The target is a bacterial YbjN domain-containing protein, possibly a single domain of it. The binder is a 113-residue nanobody.

Target sequence: MNNLLWDLVAVTTTSWAADADSGVVWAGEFDGRRGVRLVQDCRDATTVWFETGDITLRFDAHLFGRTDDVDLQRRFLKFNHKSWPVAVSFDRREDVYLTGRIPAAAVDADMLGVIVGAIHDGVERLFPHCLAAARRGRETSR

Starting nanobody: QVQLQESGGGLVQPGGSLRLSCAASGTSSIISLMGWYRQAPGKERELVASIWKDYYPGYAESVEGRFTISRDNVKNTLYLQMNSLKPEDTAMYYCRDIARGSWGQGTQVTVSS

Predicted starting complex, target first:
């Protein structure tokens, strides 16, 4: 547990949620993680979760459910080739996430903003393709 | 109620440049989550560029490397610098306060020889 990093994350995300013009509609904690919920265009919103460690800050956001669409998976790999600080990955259930980690020592309030902005951008760029792939799957199985 | 007014559209030759502006009024604070959208005739409106606060501007694949979103927080104005314009960029361009769902009236960009 890195208490200084946790306090920075908590104060920063709280200040965003208190700002009515930020587009952040919620900040809080659950199960040892700090969350912030930012509105999106392509879907209602995205919740970004931060987990503070001794060496790294970890962050993730759920992008979509499991997909077997090969073209979509190739798009994820192409996104990852140039993306920072996030990449597309699967969790154990094979749900699709935008995830990353950076050194704890590199984190300040501006870096937290960069992380949230990068996740927002990744969701806007990728989520419509996830929906299109899901529609293709339903059409072929019907 | 936030009001958004776009300007800077026009007719330009392929390879040319334009800078769009979006002035925000009806709020004393900076609108943090803003985007530029475009709609060509017969097509759906699409997100072209977005920015949250001053962090991590994002772009559609079709414009990445050619367009730059920026903002002037003193003037409460959002910009879209459009370089290396192509006929495919011809559309009505709108700015949006994404958090509130507010739209501007739009400004026409036409790229043709």
């Amino acid at each position: 547990m890195n208490n200084l990093l946790w306090d920075l994350v908590a104060v920063t995300t709280t200040s965003w949620a208190a700002d009515a013009d930020s587009g952040v509609v919620w900040a809080g904690e659950f199960d040892g993680r700090r969350g912030v919920r930012l509105v999106q265009d392509c879907r209602d919103a995205t919740t970004v979760w931060f987990e503070t460690g001794d060496i790294t800050l970890r962050f993730d956001a759920h992008l979509f459910g499991r997909t077997d669409d090969v073209d979509l998976q190739r798009r994820f790999l192409k996104f990852n080739h140039k993306s920072w600080p996030v990449a597309v990955s699967f969790d154990r259930r094979e749900d699709v996430y935008l995830t990353g980690r950076i050194p704890a020592a590199a984190v300040d309030a501006d870096m937290l903003g960069v992380i949230v902005g990068a996740i927002h951008d990744g969701v806007e760029r990728l989520f419509p393709h996830c929906l299109a792939a899901a529609r293709r799957g339903r059409e072929t199985s019907r | 109620q936030v009001q958004l007014q776009e300007s800077g559209g026009g007719l330009v030759q392929p390879g040319g440049s334009l800078r769009l502006s979006c002035a925000a009024s009806g709020t004393s604070s900076i609108i943090s989550l803003m985007g530029w959208y475009r709609q060509a005739p017969g097509k759906e409106r699409e997100l072209v560029a977005s920015i949250w606060k001053d962090y991590y501007p994002g772009y559609a694949e079709s414009v990445e490397g050619r367009f730059t979103i920026s903002r002037d927080n003193v003037k409460n104005t959002l910009y879209l610098q459009m370089n290396s314009l192509k006929p495919e960029d011809t559309a009505m361009y709108y700015c949006r306060d994404i958090a509130r769902g507010s739209w501007g009236q739009g400004t026409q960009v036409t790229v043709s020889s």

The target site combines helical residues (W16, K82 and a face spanning A109 to R125) with strand residue V39 and loops at D19–G23 and Q40–D41. Numbering is sequential along each chain rather than by an antibody scheme. All structures and outcomes here are computed predictions, and none is measured. Mutations are always in the nanobody, and each mutant is compared with the parent sequence, the best design so far.

## Mutant 1

Y56L/G58L alters CDR2. Y56 hydrogen-bonds to the target's W84 backbone and rests on its G117, A118 and D121, while G58 grazes D121. Predicted binding is much weaker. The mutant cannot be placed reliably, perhaps because position 58 lacks room for a side chain.

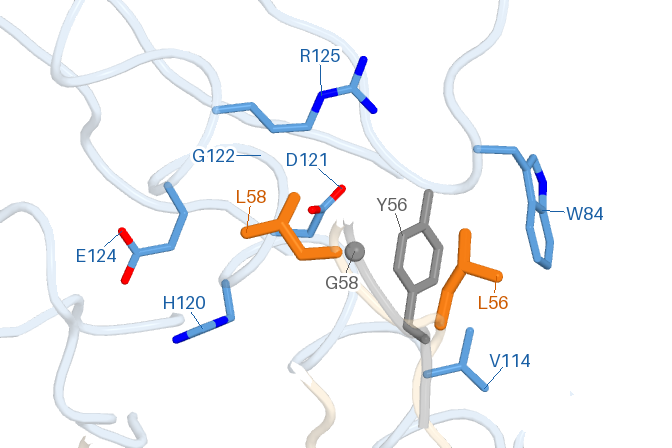
Y56L/G58L laid onto the parent's pose near target W84, D121 and R125, with old side chains gray, new ones orange and target residues blue. Throughout, dashed lines are the polar contacts of just the one model drawn; the discussion ignores those that don't recur across predictions.

## Mutant 2

In S32G/I98Y, CDR1's S32 hydrogen-bonds to target D21 and CDR3's I98 touches target D41. The pair is predicted to boost binding and becomes the parent sequence. G32 only brushes D21, but Y98 spans target D41, H120 and E124, plausibly linking loop and helix. Nanobody L47 and S50 gain hydrogen bonds to target R125 and D121, respectively.

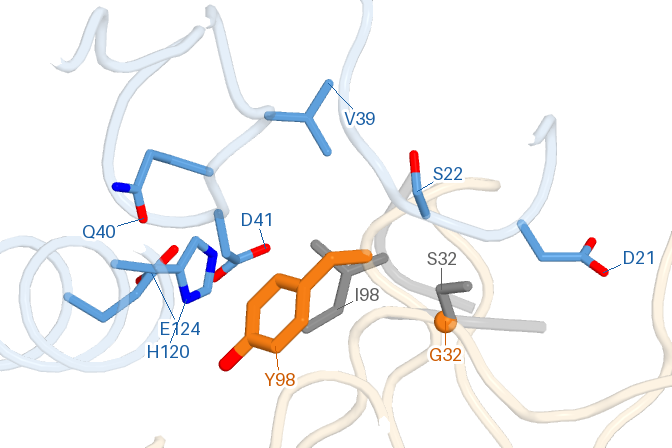
S32G/I98Y with target D21, D41, H120 and E124.

## Mutant 3

K53R/A99M replaces a lysine salt-bridged to target D19 and an alanine skimming target A20, D21, G23 and V39. The mutant is far inferior by the score. R53 keeps the bridge and M99 meets target G23, V25 and V39, so the contacts leave the loss unexplained.

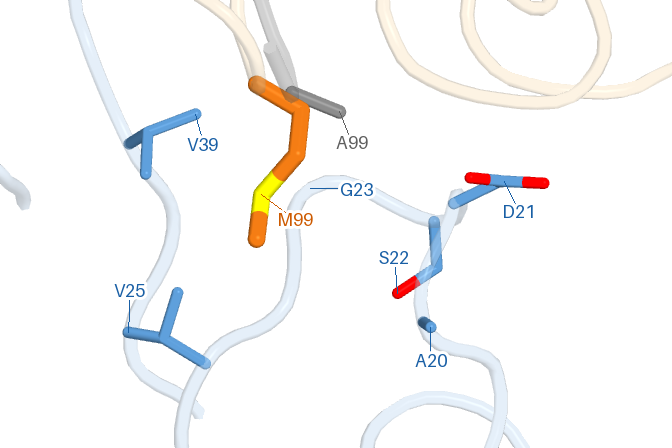
A99M beside target G23, V25 and V39.

## Mutant 4

Y55R/Y56D removes two tyrosines lying along the target helix, Y55 on D110 and G113, and Y56 on V114, G117, A118 and D121. Predicted binding is much weaker, and no dependable pose emerges. Charges probably suit this partly nonpolar surface poorly, and D56 may repel target D121.

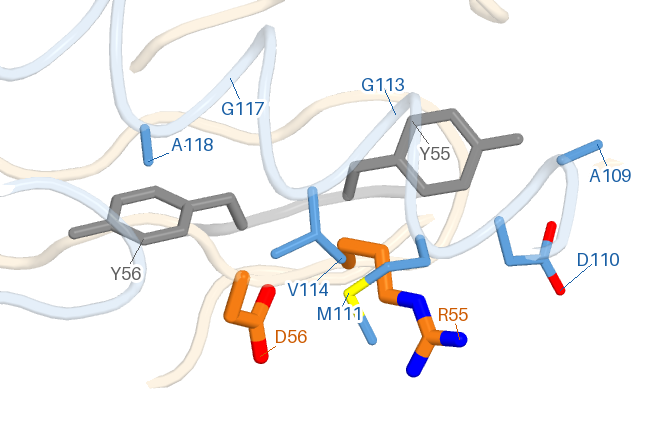
Y55R/Y56D near target D110, G113, V114 and A118.

## Mutant 5

S50A/K53H changes the partners of two target aspartates: S50 hydrogen-bonds to D121 and K53 pairs with D19. This is predicted to diminish binding sharply. A50 has no lasting contact, H53 hardly reaches D19, and nanobody Y98 leaves target E124. Losing both polar links is a likely cause.

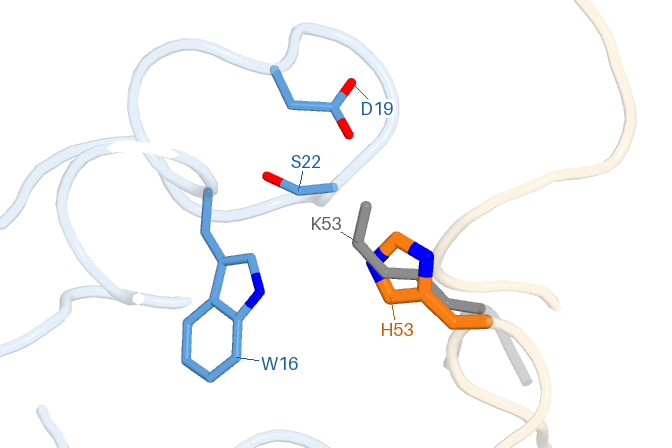
K53H with target W16, D19 and S22.

## Mutant 6

S50R/W52R/Y55R replaces the serine bonded to target D121, the tyrosine on target D110 and G113, and a tryptophan nestled among target W16, V24, L38, G113, V116 and G117. Predicted binding is far weaker. The pose shifts: R50 touches target E124, R52 moves to target W84, A118 and D121, and R55 finds no stable partner. Arginine probably cannot substitute in the hydrophobic pocket.

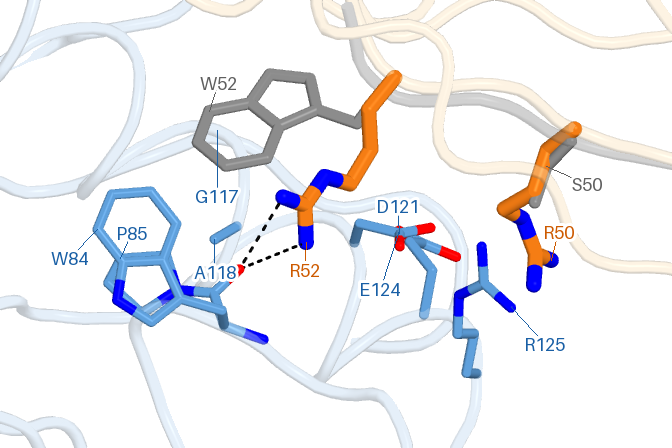
S50R/W52R near target W84, D121 and E124, with the old binder laid onto the new pose.

## Mutant 7

Y55W/Y98F exchanges the rings resting on target D110 and G113 (Y55) and on target D41, H120 and E124 (Y98). The result is inferior by the score. Both keep their partners, and W55 adds target W16 and a hydrogen bond to D110, so the contacts offer no explanation.

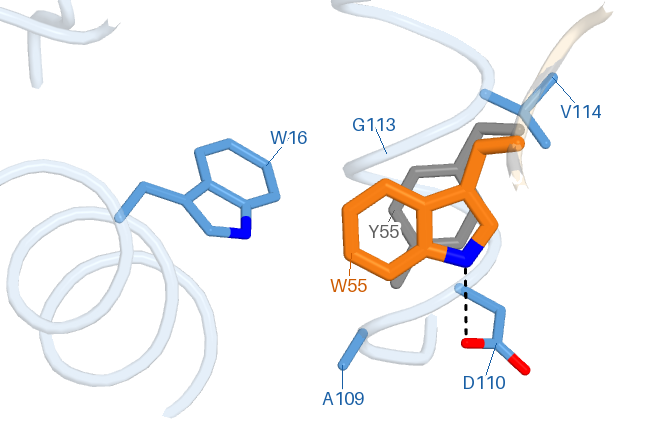
Y55W among target W16, D110 and G113.

## Mutant 8

In G58D/Y98R, the glycine makes a backbone hydrogen bond to target R125 and the tyrosine covers target D41, H120 and E124. Predicted binding is much weaker, with the pose left uncertain. Although both new charges appear to complement their neighbours, glycine's compactness or the ring's shape may matter more.

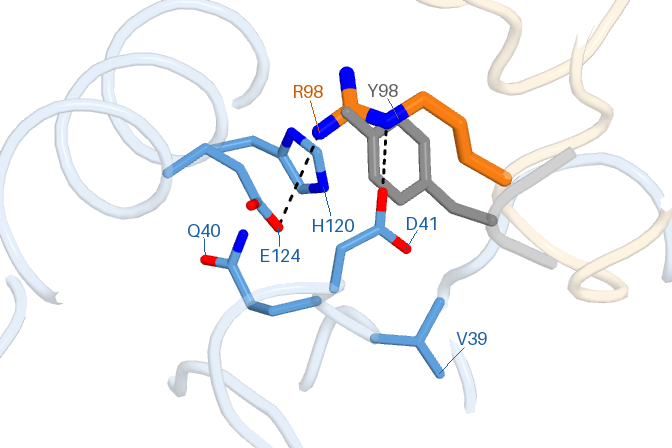
Y98R near target D41, H120 and E124.

## Mutant 9

W52F/K53F changes the pocket tryptophan, also hydrogen-bonded to the target's S22 backbone, and the lysine paired with target D19. Predicted binding is stronger, and this becomes the parent sequence. F52 still contacts target W16, V24, G113, V116 and G117, while F53 settles against target W16 and S22. The added nonpolar cover may outweigh the lost polar bonds.

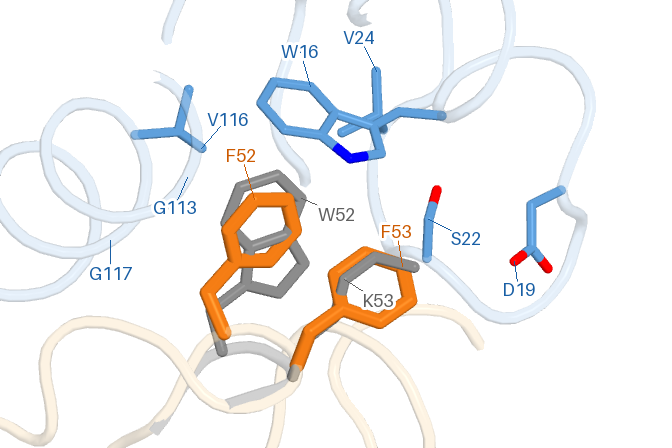
W52F/K53F with target W16, S22, V24 and V116.

## Mutant 10

I31P/Y56A replaces an isoleucine grazing target D21 and the tyrosine over target V114, G117 and A118. Predicted binding is essentially unchanged, and the parent sequence stays. P31 sits against D21, while A56 retains only V114. The ring at 56 seems dispensable, unless proline compensates.

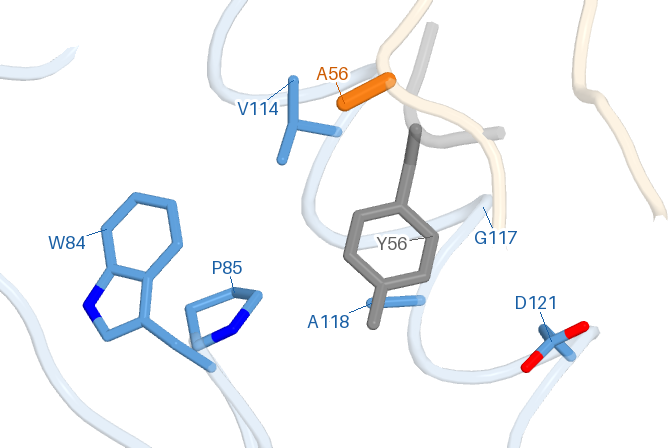
Y56A beside target V114, G117 and A118.

## Mutant 11

L33Y/Y59Q/R96L alters three positions. L33 touches target G23 and H120 and bonds backbone to backbone with target S22, Y59 skims target D121 and R125, and R96 salt-bridges target D41. The mutant is far inferior by the score. Y33 hydrogen-bonds to H120, Q59 disengages, and L96 meets D41 without a countercharge. The lost bridge may contribute, as may nanobody G58 releasing R125.

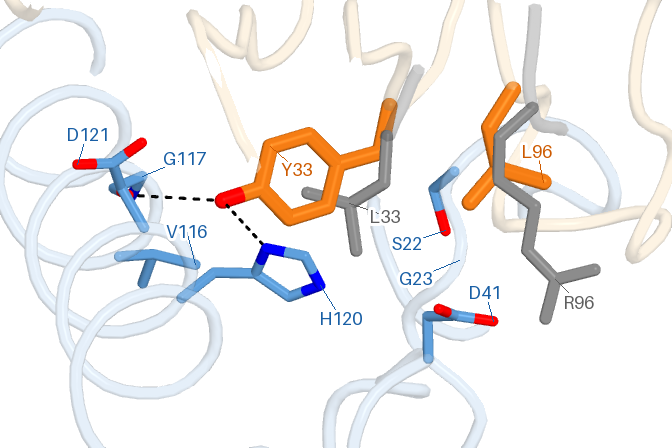
L33Y/R96L with target S22, D41 and H120.

## Mutant 12

L33N/F52L changes the leucine on target S22, G23 and H120 and the phenylalanine in the pocket beside target W16. The pair is predicted to diminish binding greatly. N33 only brushes S22, and L52 contacts target G117 and D121 instead of W16, V24 and V116. Reduced hydrophobic burial is the likely cost.

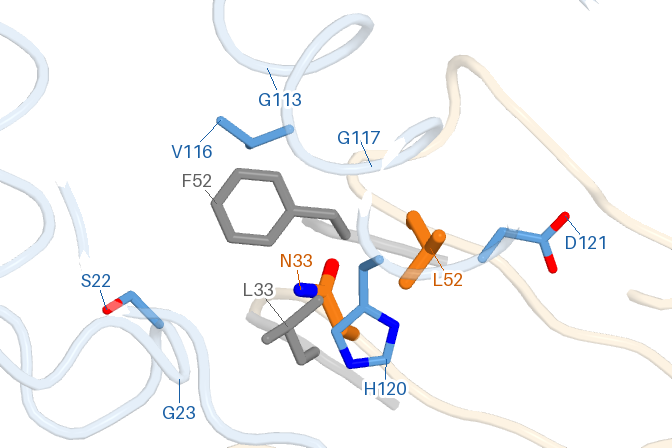
L33N/F52L near target S22, V116, G117 and D121.

## Mutant 13

L33F/Y59P/Y98L replaces the two side chains touching target H120, along with Y59, which lightly contacts target D121 and R125. Predicted binding is much weaker. No trustworthy pose results; proline could distort the backbone, or leucine could fail to span the surface Y98 covers.

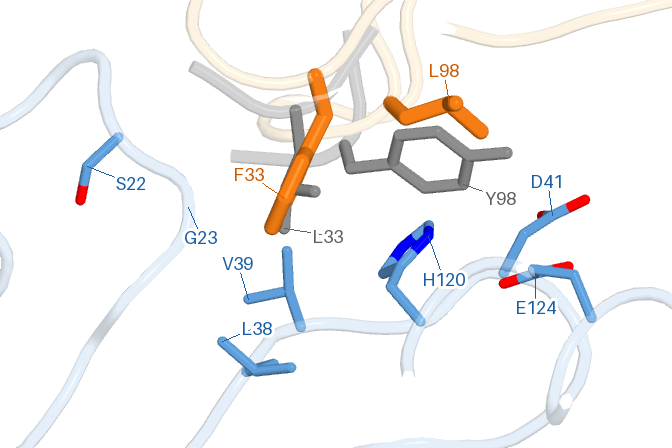
L33F/Y98L near target G23, D41, H120 and E124.

## Mutant 14

In Y55W/Y98H, Y55 hydrogen-bonds to target D110 and touches target G113 and V114, while Y98 spans target D41, H120 and E124. By the score, the mutant is far inferior. W55 keeps its contacts and adds target W16; H98 hydrogen-bonds to D41 but misses E124. Shorter reach may matter, though Y55W, shared with mutant 7, could also be responsible.

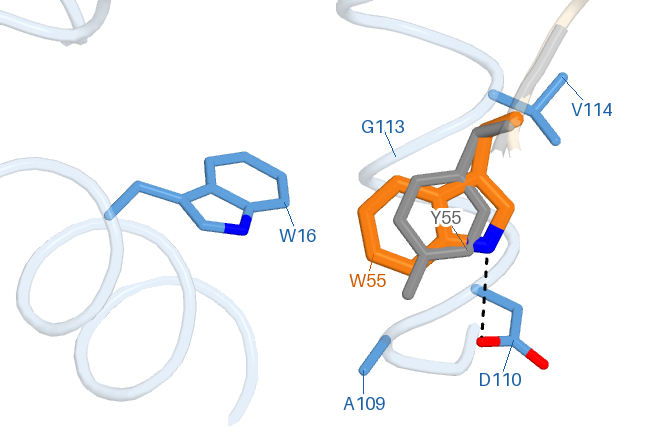
Y55W with target W16, D110 and V114.

## Mutant 15

I31S/Y55M/P57T changes the isoleucine grazing target D21, the tyrosine on target D110, G113 and V114, and a proline without lasting target contact. The combination is predicted to boost binding and becomes the parent sequence. S31 and nanobody F53 now contact D21, M55 lies on D110 and G113 without the hydrogen bond, and T57 stays clear. A more pliable CDR2 may help, but no mutation is isolated.

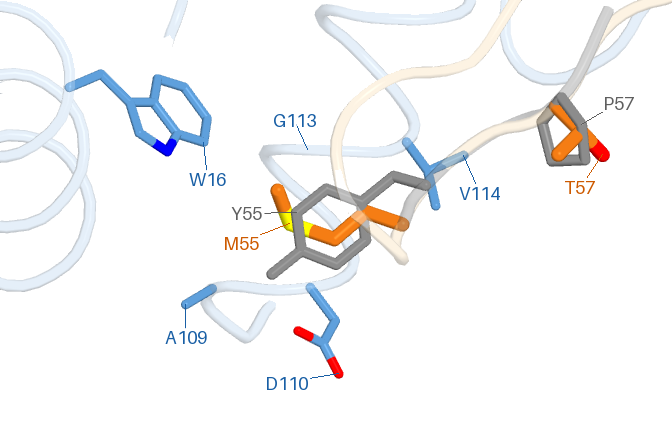
Y55M/P57T near target D110, G113 and V114.

## Mutant 16

I30R/L33I replaces an isoleucine in marginal contact with target D21 and the leucine on target H120. Predicted binding is weaker. R30 finds no steady partner, while I33 keeps H120 and adds target G23 and a backbone bond to target S22. Nanobody S31 and F53 lose D21, which may offset those gains.

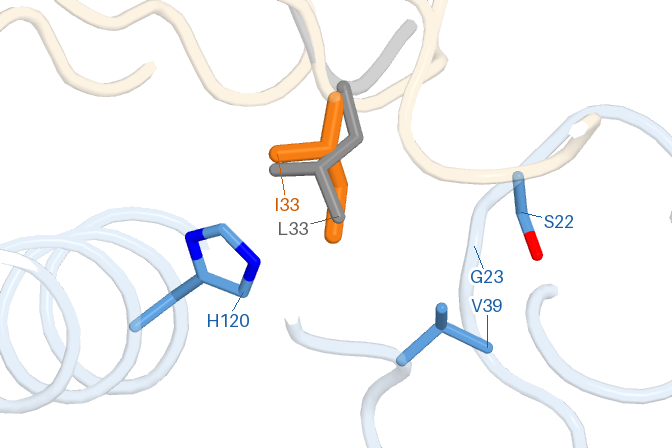
L33I with target S22, G23 and H120.

## Mutant 17

S31V/L33Y/A99Y enlarges the serine on target D21, the leucine on target H120 and the alanine skimming target A20–G23 and V39. The mutant is far inferior by the score. V31 largely leaves D21, Y33 hydrogen-bonds to the backbone of target G23 and V39, and Y99 meets target G23 and V25. Two new rings may crowd this loop.

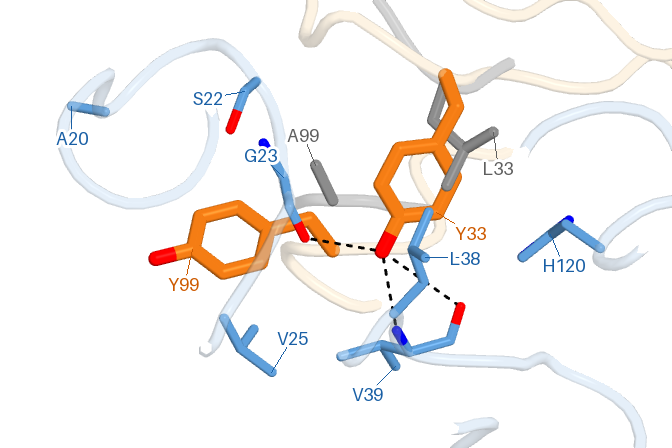
L33Y/A99Y around target G23, V25, V39 and H120.

## Mutant 18

L33F/Y56N changes the leucine on target H120 and the tyrosine along target V114, G117, A118 and D121. Predicted binding is weaker. F33 adds target G23 and L38, N56 keeps only V114 and G117, and nanobody S31 and F53 leave target D21. Since Y56A was tolerated in mutant 10, losing the ring is an unlikely sole cause.

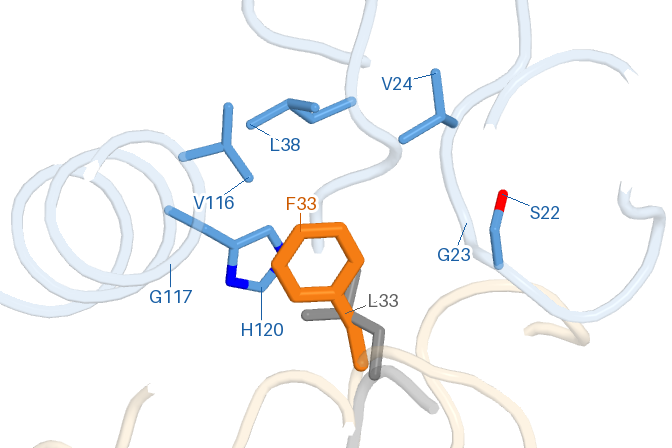
L33F near target G23, L38 and H120.

## Final design and target preferences

Mutant 15 is the best overall, carrying I31S/S32G/W52F/K53F/Y55M/P57T/I98Y. Its predicted binding is much stronger than that of the starting nanobody, and its interface is modelled with confidence.

Final nanobody: QVQLQESGGGLVQPGGSLRLSCAASGTSSISGLMGWYRQAPGKERELVASIFFDMYTGYAESVEGRFTISRDNVKNTLYLQMNSLKPEDTAMYYCRDYARGSWGQGTQVTVSS

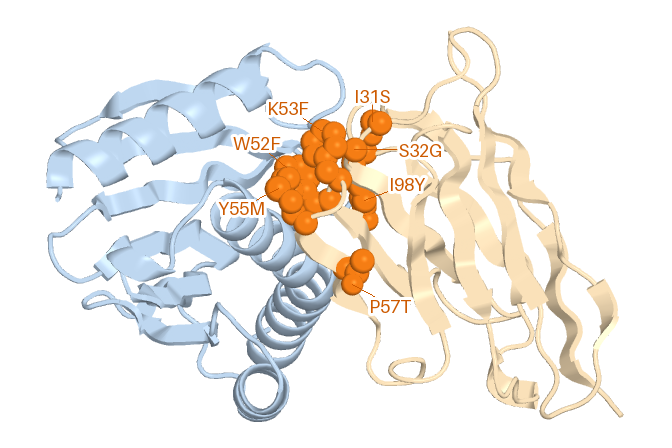
The final complex, with the target pale blue, the binder pale orange and side chains that differ from the start as orange spheres.

Because mutations always come in combination, preferences at single positions are inferences. The predictions favor an aromatic ring at nanobody position 52 in the pocket lined by target W16, G113, V116 and G117, with phenylalanine beside it at 53. Along the target helix they favor uncharged residues such as M55 and Y56, although 56 appears to tolerate alanine. Tyrosine at 98 spans target D41, H120 and E124, and leucine at 33 also rests on H120; every mutant replacing either fares worse.

Around this core, the favored design keeps small CDR1 residues, S31 and G32, against target D21. Its polar links run from nanobody S50 to target D121, R96 to D41, R100 to D21, E61 to K82, Y37 to E124 and the L47 backbone to R125. The predictions disfavor mutants that put charges at 52, 55 or 56, tryptophan at 55, a side chain at 58, or extra bulk at 33 or 99, even when these add contacts.